# Editing a nanobody against the methyltransferase RsmE

The target is ribosomal RNA small subunit methyltransferase E (RsmE) from Liberibacter, a member of an enzyme family that methylates bacterial 16S rRNA. The binding site centers on a proline-rich loop with helices beside it.

Target sequence, which may cover just one domain: MKIHSHLKRLFVDFPLCIKTQGKASGDQYHYLAHVLRMKEGDNILLFNGKDGEWLSKISYVGKSIRFKVEYQSRSQTKQSDVQYIFSPIKTNRLDYMIQKSVEMGMGAIRPVITRYTQNTHYNMDRVRTYTISAAEQCDILTLPFIYPPTTLEFLLKNWDHNCQIVFADETCGSENSLEKLHAIAHIPNVAILIGPEGGYHSEEKETLHSLPFVTPLSLGPRILRSDTAAVAAMALVQAICGDWY

The starting binder is a 126-residue nanobody: QVQLVESGGGLVQAGDSLRLSCAASGRTFEDQFMGWFRQALGKEREFVAVIFADGFYTYYTDSVKGRFTISRDNAKNTVYLQMNSLKPEDTAVYYCARPVNPASAPLDGDSGYDYWGQGTQVTVSS

Structure prediction before any mutation:
Amino acid sequence: MKIHSHLKRLFVDFPLCIKTQGKASGDQYHYLAHVLRMKEGDNILLFNGKDGEWLSKISYVGKSIRFKVEYQSRSQTKQSDVQYIFSPIKTNRLDYMIQKSVEMGMGAIRPVITRYTQNTHYNMDRVRTYTISAAEQCDILTLPFIYPPTTLEFLLKNWDHNCQIVFADETCGSENSLEKLHAIAHIPNVAILIGPEGGYHSEEKETLHSLPFVTPLSLGPRILRSDTAAVAAMALVQAICGDWY
Amino acid sequence: QVQLVESGGGLVQAGDSLRLSCAASGRTFEDQFMGWFRQALGKEREFVAVIFADGFYTYYTDSVKGRFTISRDNAKNTVYLQMNSLKPEDTAVYYCARPVNPASAPLDGDSGYDYWGQGTQVTVSS
């Protein structure tokens, strides 16, 4: 229920229960006091990814902000079973994709290096910052797990075969895409694999097609750029296999 | 059977360096990522650094970036943590750890790590 839809939401790193008093970090102080211009006694919603969402009040105490946690407005949500596996893209598009994956309810973020991926340095602190920001803005209570980068080959070698991988493949015919998703909808864990801008090496594609836990999927008759393809695949998977169903 | 044995801890002064070692059993070590964690007295265990197979990727918690370097020697089945410019805040028991399934261990958390060493004490005095 959206009783408090006008209130700001802030992620905190301390436990939340009735009458907890927590302290804002220096960055949070700046945000609350100077960006949002919140006042003594103002209401705010706090969450920490573990204890649900809590209505709280702001107090200015000396040169700091403290929170008085009052009551739980929403129970903690379960970790989503849908995972996002992606190849590196340029930094500004990466920021966008991290935010959209959280907004679309991904439970895990898994960067992979393919043969056509240029060597890309991932700033994992930046990834975490964007997941928190998106969760604050989009009513998200459970942050995705963030996994370290690995090669596609290493990921597939160590993959849990009870989790299906839906892999966007432009060479696949568009027929039966919904039927393919319905066929795996009973499987509790699904991951979405979006490749690099240059596509996959032929050996990588052969490997993906040979694996029984991989389902190739067409995203229509046009070539989609990787960021568009990711959102489209997330929507189809959420609609048929996920929490939109 | 997997065993992890840390060594190289000790008492040092602020600004000094130490090198920790973690010896691991088995050749499957080459395909595993390994992490270093630490636990100060009265605090929760925290992530320090992780290294992937072949040393391709490393990642560090913010408080140690630029001071600590994780490395590995696959021929010796050993992971190292070179700790430079040590501070009193680095005082902790340091653990090495590895997962059974490397794909199940998220970054910067201790979930998904199944094998832990006994730890080695590092004490940094001012």

Residues are numbered sequentially along each chain, not by an antibody scheme. The structures and binding effects here are all computed rather than measured, so they may be mistaken. Each candidate is built on and compared with the baseline, the best design up to that point.

## 1. What does tyrosine do at position 107?

L107Y changes a CDR3 leucine that rests against the target's M124 and P148 and forms a backbone-to-backbone hydrogen bond with I146. The calculation strongly disfavors it. The model cannot place this candidate reliably, so its contacts are unknown. A long, rigid ring with a polar tip may fit poorly between a methionine and a proline.

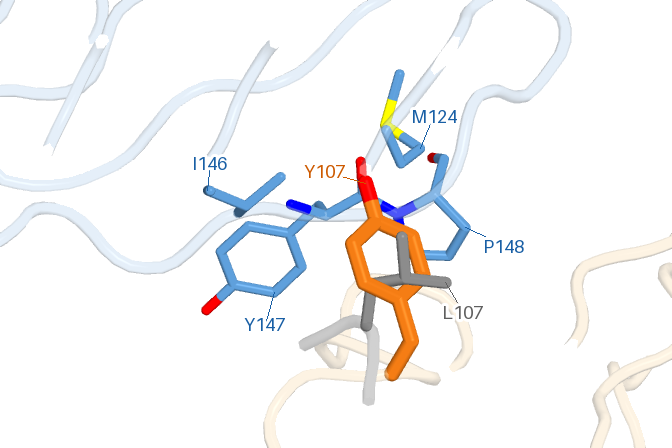
L107Y is overlaid on the baseline pose near M124, I146 and P148, with the old side chain gray, the new one orange and target residues blue. The close-ups each come from a single predicted structure, whose polar contacts are dashed; the description keeps to bonds found in a majority of the models.

## 2. How does isoleucine compare with tyrosine at 59?

The binder's Y59, in CDR2, lies against the target's M124 and hydrogen-bonds to D125. Y59I comes out far behind in the prediction, with no dependable binding geometry. Isoleucine is hydrophobic, but it probably lacks the reach and broad face of an aromatic ring.

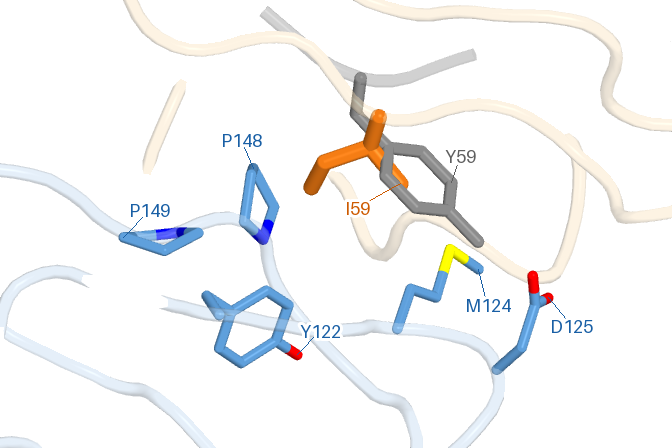
Y59I is shown with the target's Y122, M124 and D125.

## 3. What happens with a larger ring at 52?

F52W enlarges a CDR2 phenylalanine that touches the target's T150. This candidate ranks much worse, and its placement is uncertain. One possibility is that the space beside the target loop suits a plain phenyl ring and little more.

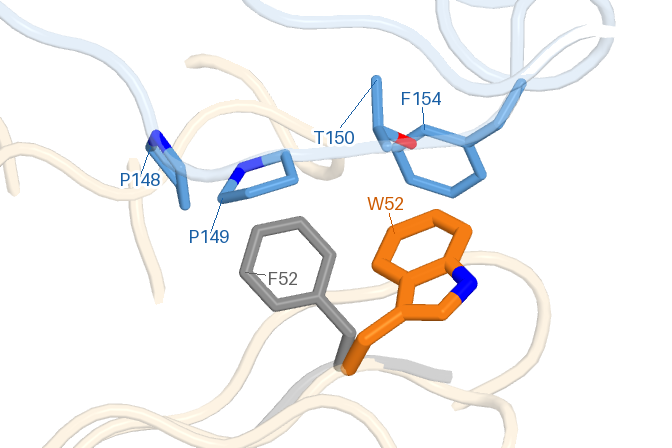
F52W is laid onto the baseline pose beside the target's P149, T150 and F154.

## 4. How do edits at 59, 102 and 107 combine?

Y59P replaces the ring that meets the target's M124 and D125. P102D puts a charge where proline touches F154 and N158, and L107I moves the branch point of the leucine next to M124, I146 and P148. Together they are heavily disfavored by the calculation, which finds no convincing complex. Any of them could be responsible, although Y59P removes the same ring as Y59I.

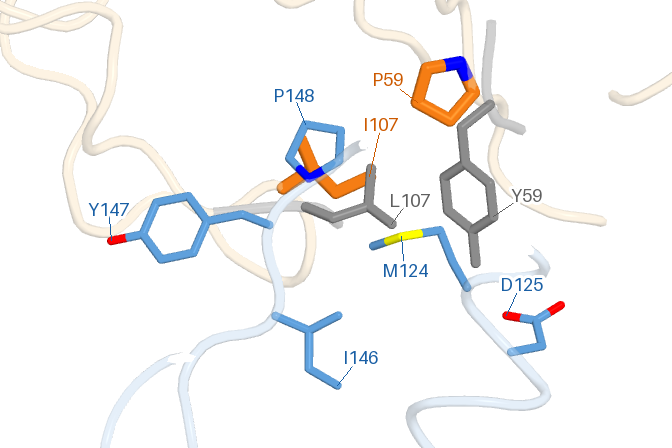
L107I and Y59P appear with the target's M124, D125, I146 and P148.

## 5. What about two tyrosines and an aspartate?

F52Y adds a hydroxyl to the ring beside the target's T150, while N101D changes the asparagine that hydrogen-bonds to the backbone of N158. S104Y enlarges a serine that only grazes Y147. The trio ranks worse, and no trustworthy pose emerges. Aspartate cannot donate a hydrogen bond as asparagine can, which might matter, but the three effects cannot be separated.

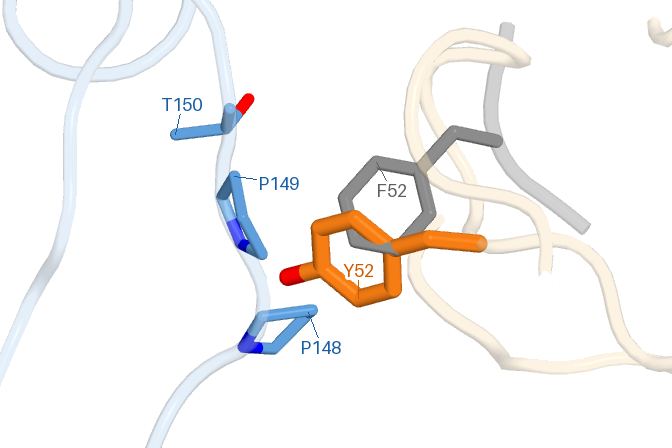
F52Y is drawn near the target's P148, P149 and T150.

## 6. How does proline fare at 107?

L107P alters the leucine that contacts the target's M124 and P148 and pairs its backbone with I146. It comes out behind in the prediction, without a well-defined pose. Proline has less reach and no backbone NH, so both packing and backbone pairing could suffer. Alongside the tyrosine result, this suggests that leucine's particular shape matters.

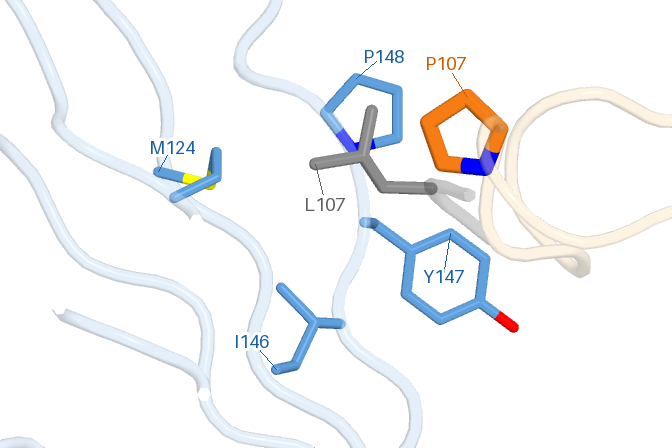
L107P is superimposed on the baseline pose by the target's M124, I146 and P148.

## 7. What follows from changing three CDR2 aromatics?

F52Y, F56P and Y59W alter the binder's contacts with the target's T150, I113 and the M124/D125 pair, respectively. The calculation disfavors the set by a wide margin and leaves its orientation unresolved. Proline could reshape the CDR2 turn, or a larger ring could crowd the interface, but this candidate cannot tell us which edit matters.

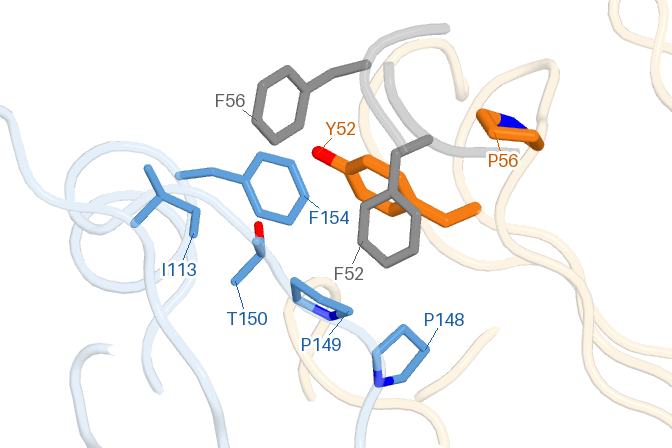
F52Y and F56P are shown with the target's I113, P149, T150 and F154.

## 8. What if three polar groups change together?

D31N neutralizes the CDR1 aspartate that forms a salt bridge with the target's K157. Y57F takes the hydroxyl off a ring lying on P148 and P149, and Y59A removes the ring at M124 and D125. The result ranks worse, with no clear docking arrangement. Losing the aromatic at 59 is a plausible cause, given Y59I, though it is not isolated here.

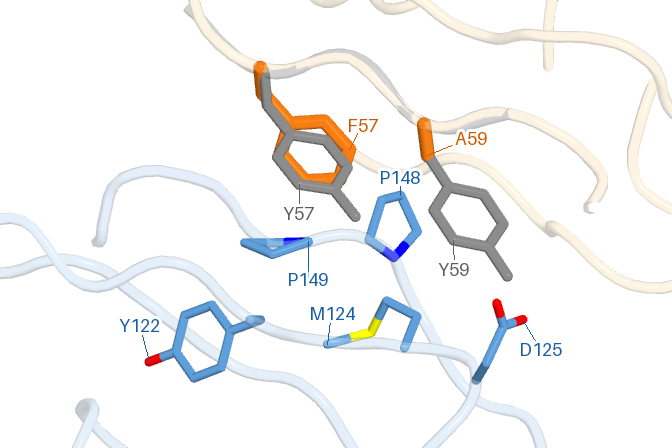
Y57F and Y59A are overlaid on the baseline pose near the target's M124, D125, P148 and P149.

## 9. How do edits at 52, 57 and 103 play out?

F52P and Y57Q replace the rings that face the target's T150 and P148/P149. A103M lengthens a CDR3 alanine that touches N158 and hydrogen-bonds through its backbone to R110. This candidate falls far behind in the prediction and cannot be positioned with confidence. Removing two rings from the proline-rich loop could be enough to explain that, so we learn little about methionine at 103.

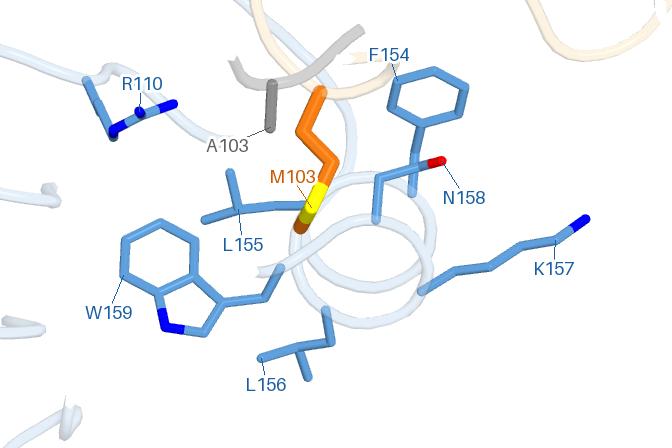
A103M is placed on the baseline pose among the target's R110, F154, L155, N158 and W159.

## 10. What does valine do in place of P106?

The binder's P106 sits against the target's F145 and Y147. With P106V, the design ranks much worse, and the model offers no reliable pose. Proline stacks well on aromatic rings and restrains the backbone, so the similarly sized valine may give up both a good fit and some CDR3 rigidity.

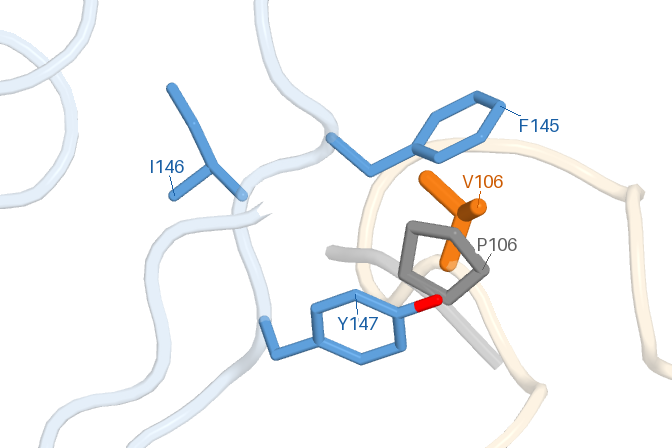
P106V is laid onto the baseline pose next to the target's F145, I146 and Y147.

## 11. What does Y59W do alone?

Y59W swaps the tyrosine that touches the target's M124 and hydrogen-bonds to D125 for tryptophan. The prediction puts it about level with the baseline, which stays as it is. W59 keeps the M124 contact but loses the hydrogen bond, suggesting that a large aromatic face matters more here than the hydroxyl. It also points toward F52Y, F56P or the combination as the trouble in candidate 7.

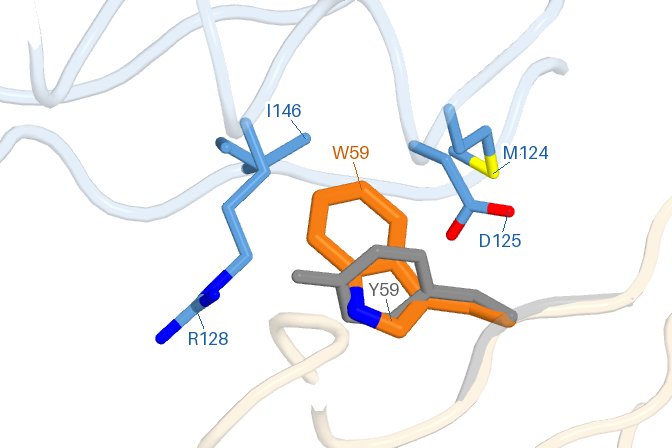
Y59W is shown near the target's M124, D125 and R128, with the old binder laid onto the new pose.

## 12. How do edits at 57, 105 and 111 work together?

Y57F removes the hydroxyl from the ring on the target's P148 and P149. In CDR3, A105V enlarges an alanine that brushes Y147 and P148, and S111Y changes a serine with no consistent target contact. The calculation strongly favors this candidate, and all three edits enter the baseline.

F57 keeps both prolines and also reaches M124, while V105 still makes only glancing contact and Y111 has no lasting partner on the target. Elsewhere, the binder's D31 gains contact with F154 and its P102 loses contact with N158. A fully nonpolar ring may suit the methionine and prolines better, but the CDR3 edits could also help by shaping their loop, so no single edit gets the credit.

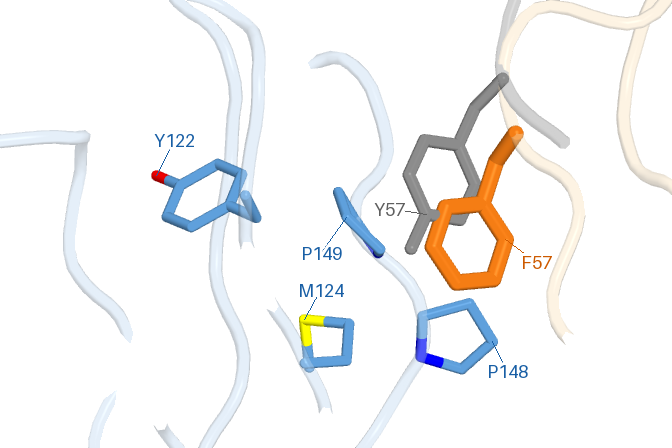
Y57F appears with the target's Y122, M124, P148 and P149.

## 13. What happens when position 55 gains a side chain?

G55V changes a CDR2 glycine that makes no regular contact with the target. It comes out ahead in the prediction and joins the baseline. V55 nestles against the target's I113, P149, T150 and T151. The binder's neighboring D54 now touches F154 and hydrogen-bonds to both the side chain and backbone of T151. Valine probably fills an unused hydrophobic space and may steady the turn as well.

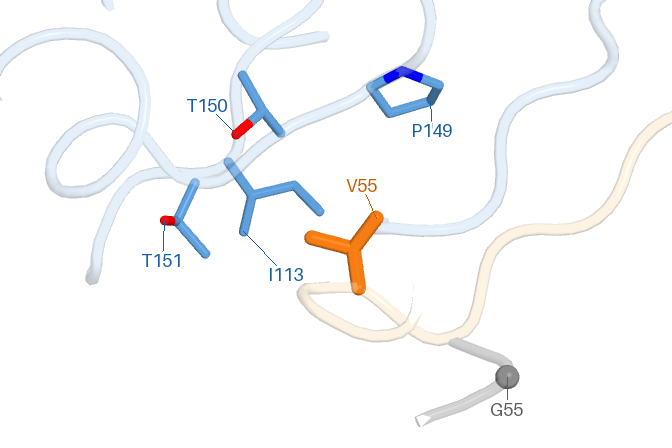
G55V is drawn against the target's I113, P149, T150 and T151, with the old binder laid onto the new pose.

## 14. How does alanine compare with asparagine at 101?

N101A trims the CDR3 side chain that hydrogen-bonds to the backbone of the target's N158. The candidate ranks far worse. A101 merely skims F145, and the whole pose shifts. The binder also loses the bond from D54 to the T151 backbone, the contact between V55 and P149, and the backbone bond from A103 to R110. The asparagine therefore seems to be an anchor that keeps both loops in position.

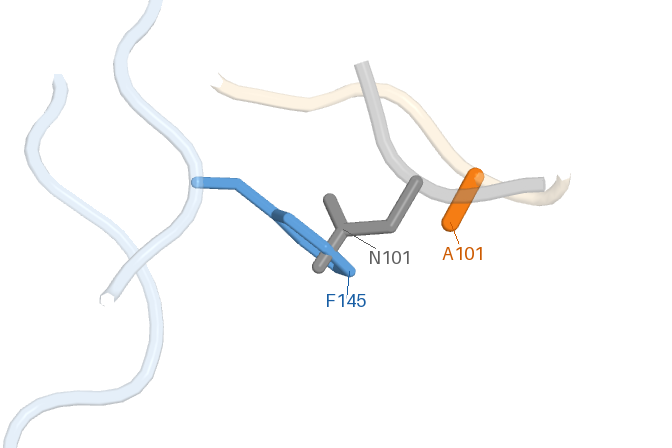
N101A is shown near the target's F145, with the old binder laid onto the new pose.

## 15. What about glycine at 103?

A103G removes the methyl group from a residue whose backbone hydrogen-bonds to the target's R110. The edit is disfavored by the calculation. That bond survives, but the binder's D54 loses its hydrogen bonds to T151 and its contact with F154. A more flexible CDR3 with less nonpolar surface may seat the binder less well, though the link to D54 is indirect.

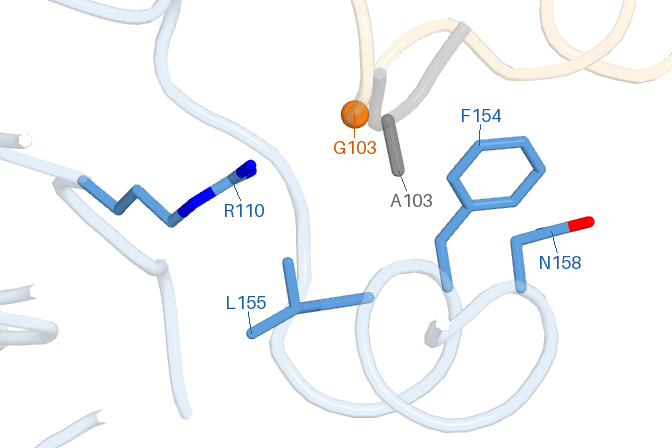
A103G is pictured with the target's R110, F154, L155 and N158.

## 16. What does a positive charge do at 104?

S104R puts arginine in place of the binder serine that lightly touches the target's Y147. The ranking is essentially unchanged, and the edit is not carried forward. R104 does form a salt bridge with the target's D160. The cost of ordering a long side chain and stripping water from the charges may cancel the gain.

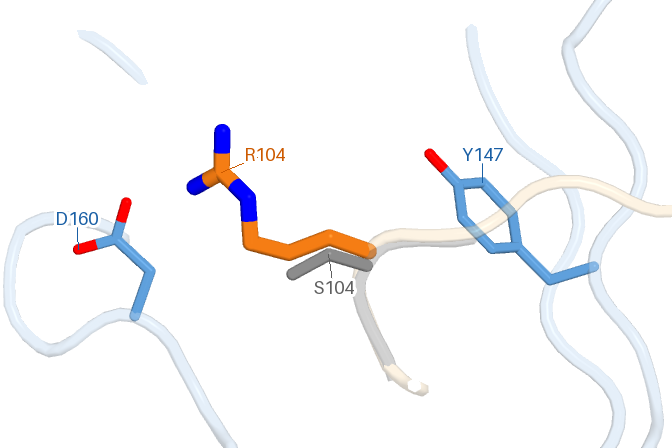
S104R is drawn with the target's Y147 and D160.

## 17. What about leucine at 103?

A103L enlarges the binder alanine whose backbone bonds to the target's R110. This candidate ranks better and becomes the baseline. L103 retains the hydrogen bond and settles against the target's F154, L155, N158 and W159. The progression from glycine through alanine to leucine suggests a mostly hydrophobic pocket that rewards filling. Methionine appeared only alongside two other edits, so its own effect remains unknown.

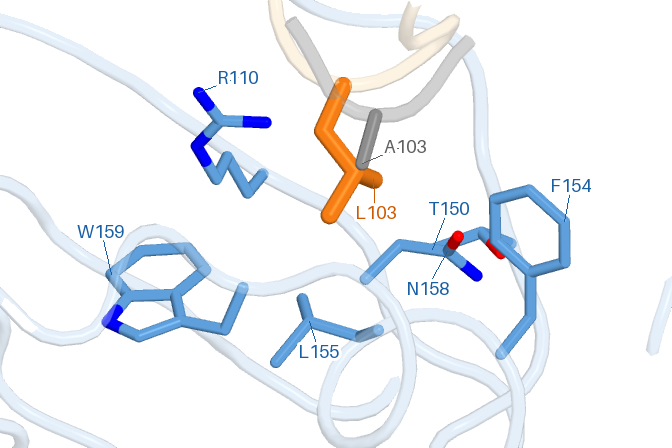
A103L is shown among the target's R110, F154, L155, N158 and W159.

## What this target wants from a binder

The best design overall carries G55V, Y57F, A103L, A105V and S111Y. It ranks far better than the start, and its interface is predicted with confidence.

Final sequence: QVQLVESGGGLVQAGDSLRLSCAASGRTFEDQFMGWFRQALGKEREFVAVIFADVFFTYYTDSVKGRFTISRDNAKNTVYLQMNSLKPEDTAVYYCARPVNPLSVPLDGDYGYDYWGQGTQVTVSS

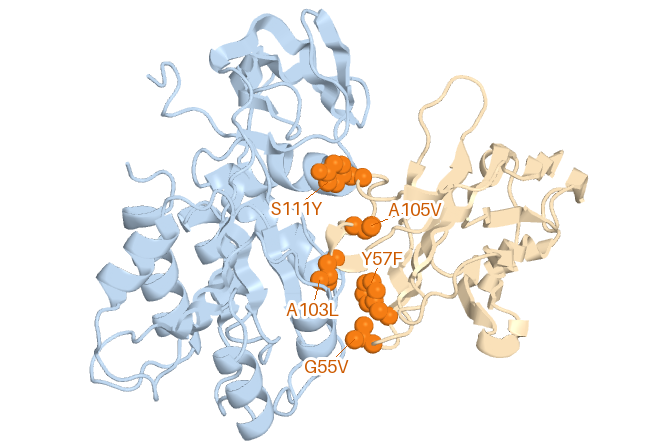
The final complex shows the target in pale blue and the binder in pale orange, with side chains that differ from the start as orange spheres.

The predictions favor nonpolar coverage of the target's loop from F145 to T151 and the hydrophobic surfaces beside it. In CDR2, that means phenylalanine at 52 against T150 and F154, valine at 55 by I113, and a large aromatic at 59 against M124. Phenylalanine at 57 covers M124, P148 and P149, though its gain came together with V105 and Y111.

In CDR3, they favor leucine at 103 in the pocket by F154, L155 and W159, proline at 106 against F145 and Y147, and leucine at 107 between M124 and P148. Hydrogen bonds appear to hold this loop in place, from N101 to the N158 backbone and from the backbones of 103 and 107 to R110 and I146. The binder's K65 and D108 form modelled salt bridges with the target's D125 and R128, but neither position was varied.

The calculations argue against a larger ring at 52, a small side chain at 59, alanine at 101, glycine at 103, and disturbing P106 or L107. An added salt bridge at 104 brings no predicted benefit. The single edits that improve predicted binding both put a branched hydrophobic side chain where a very small residue sat beside nonpolar target surface.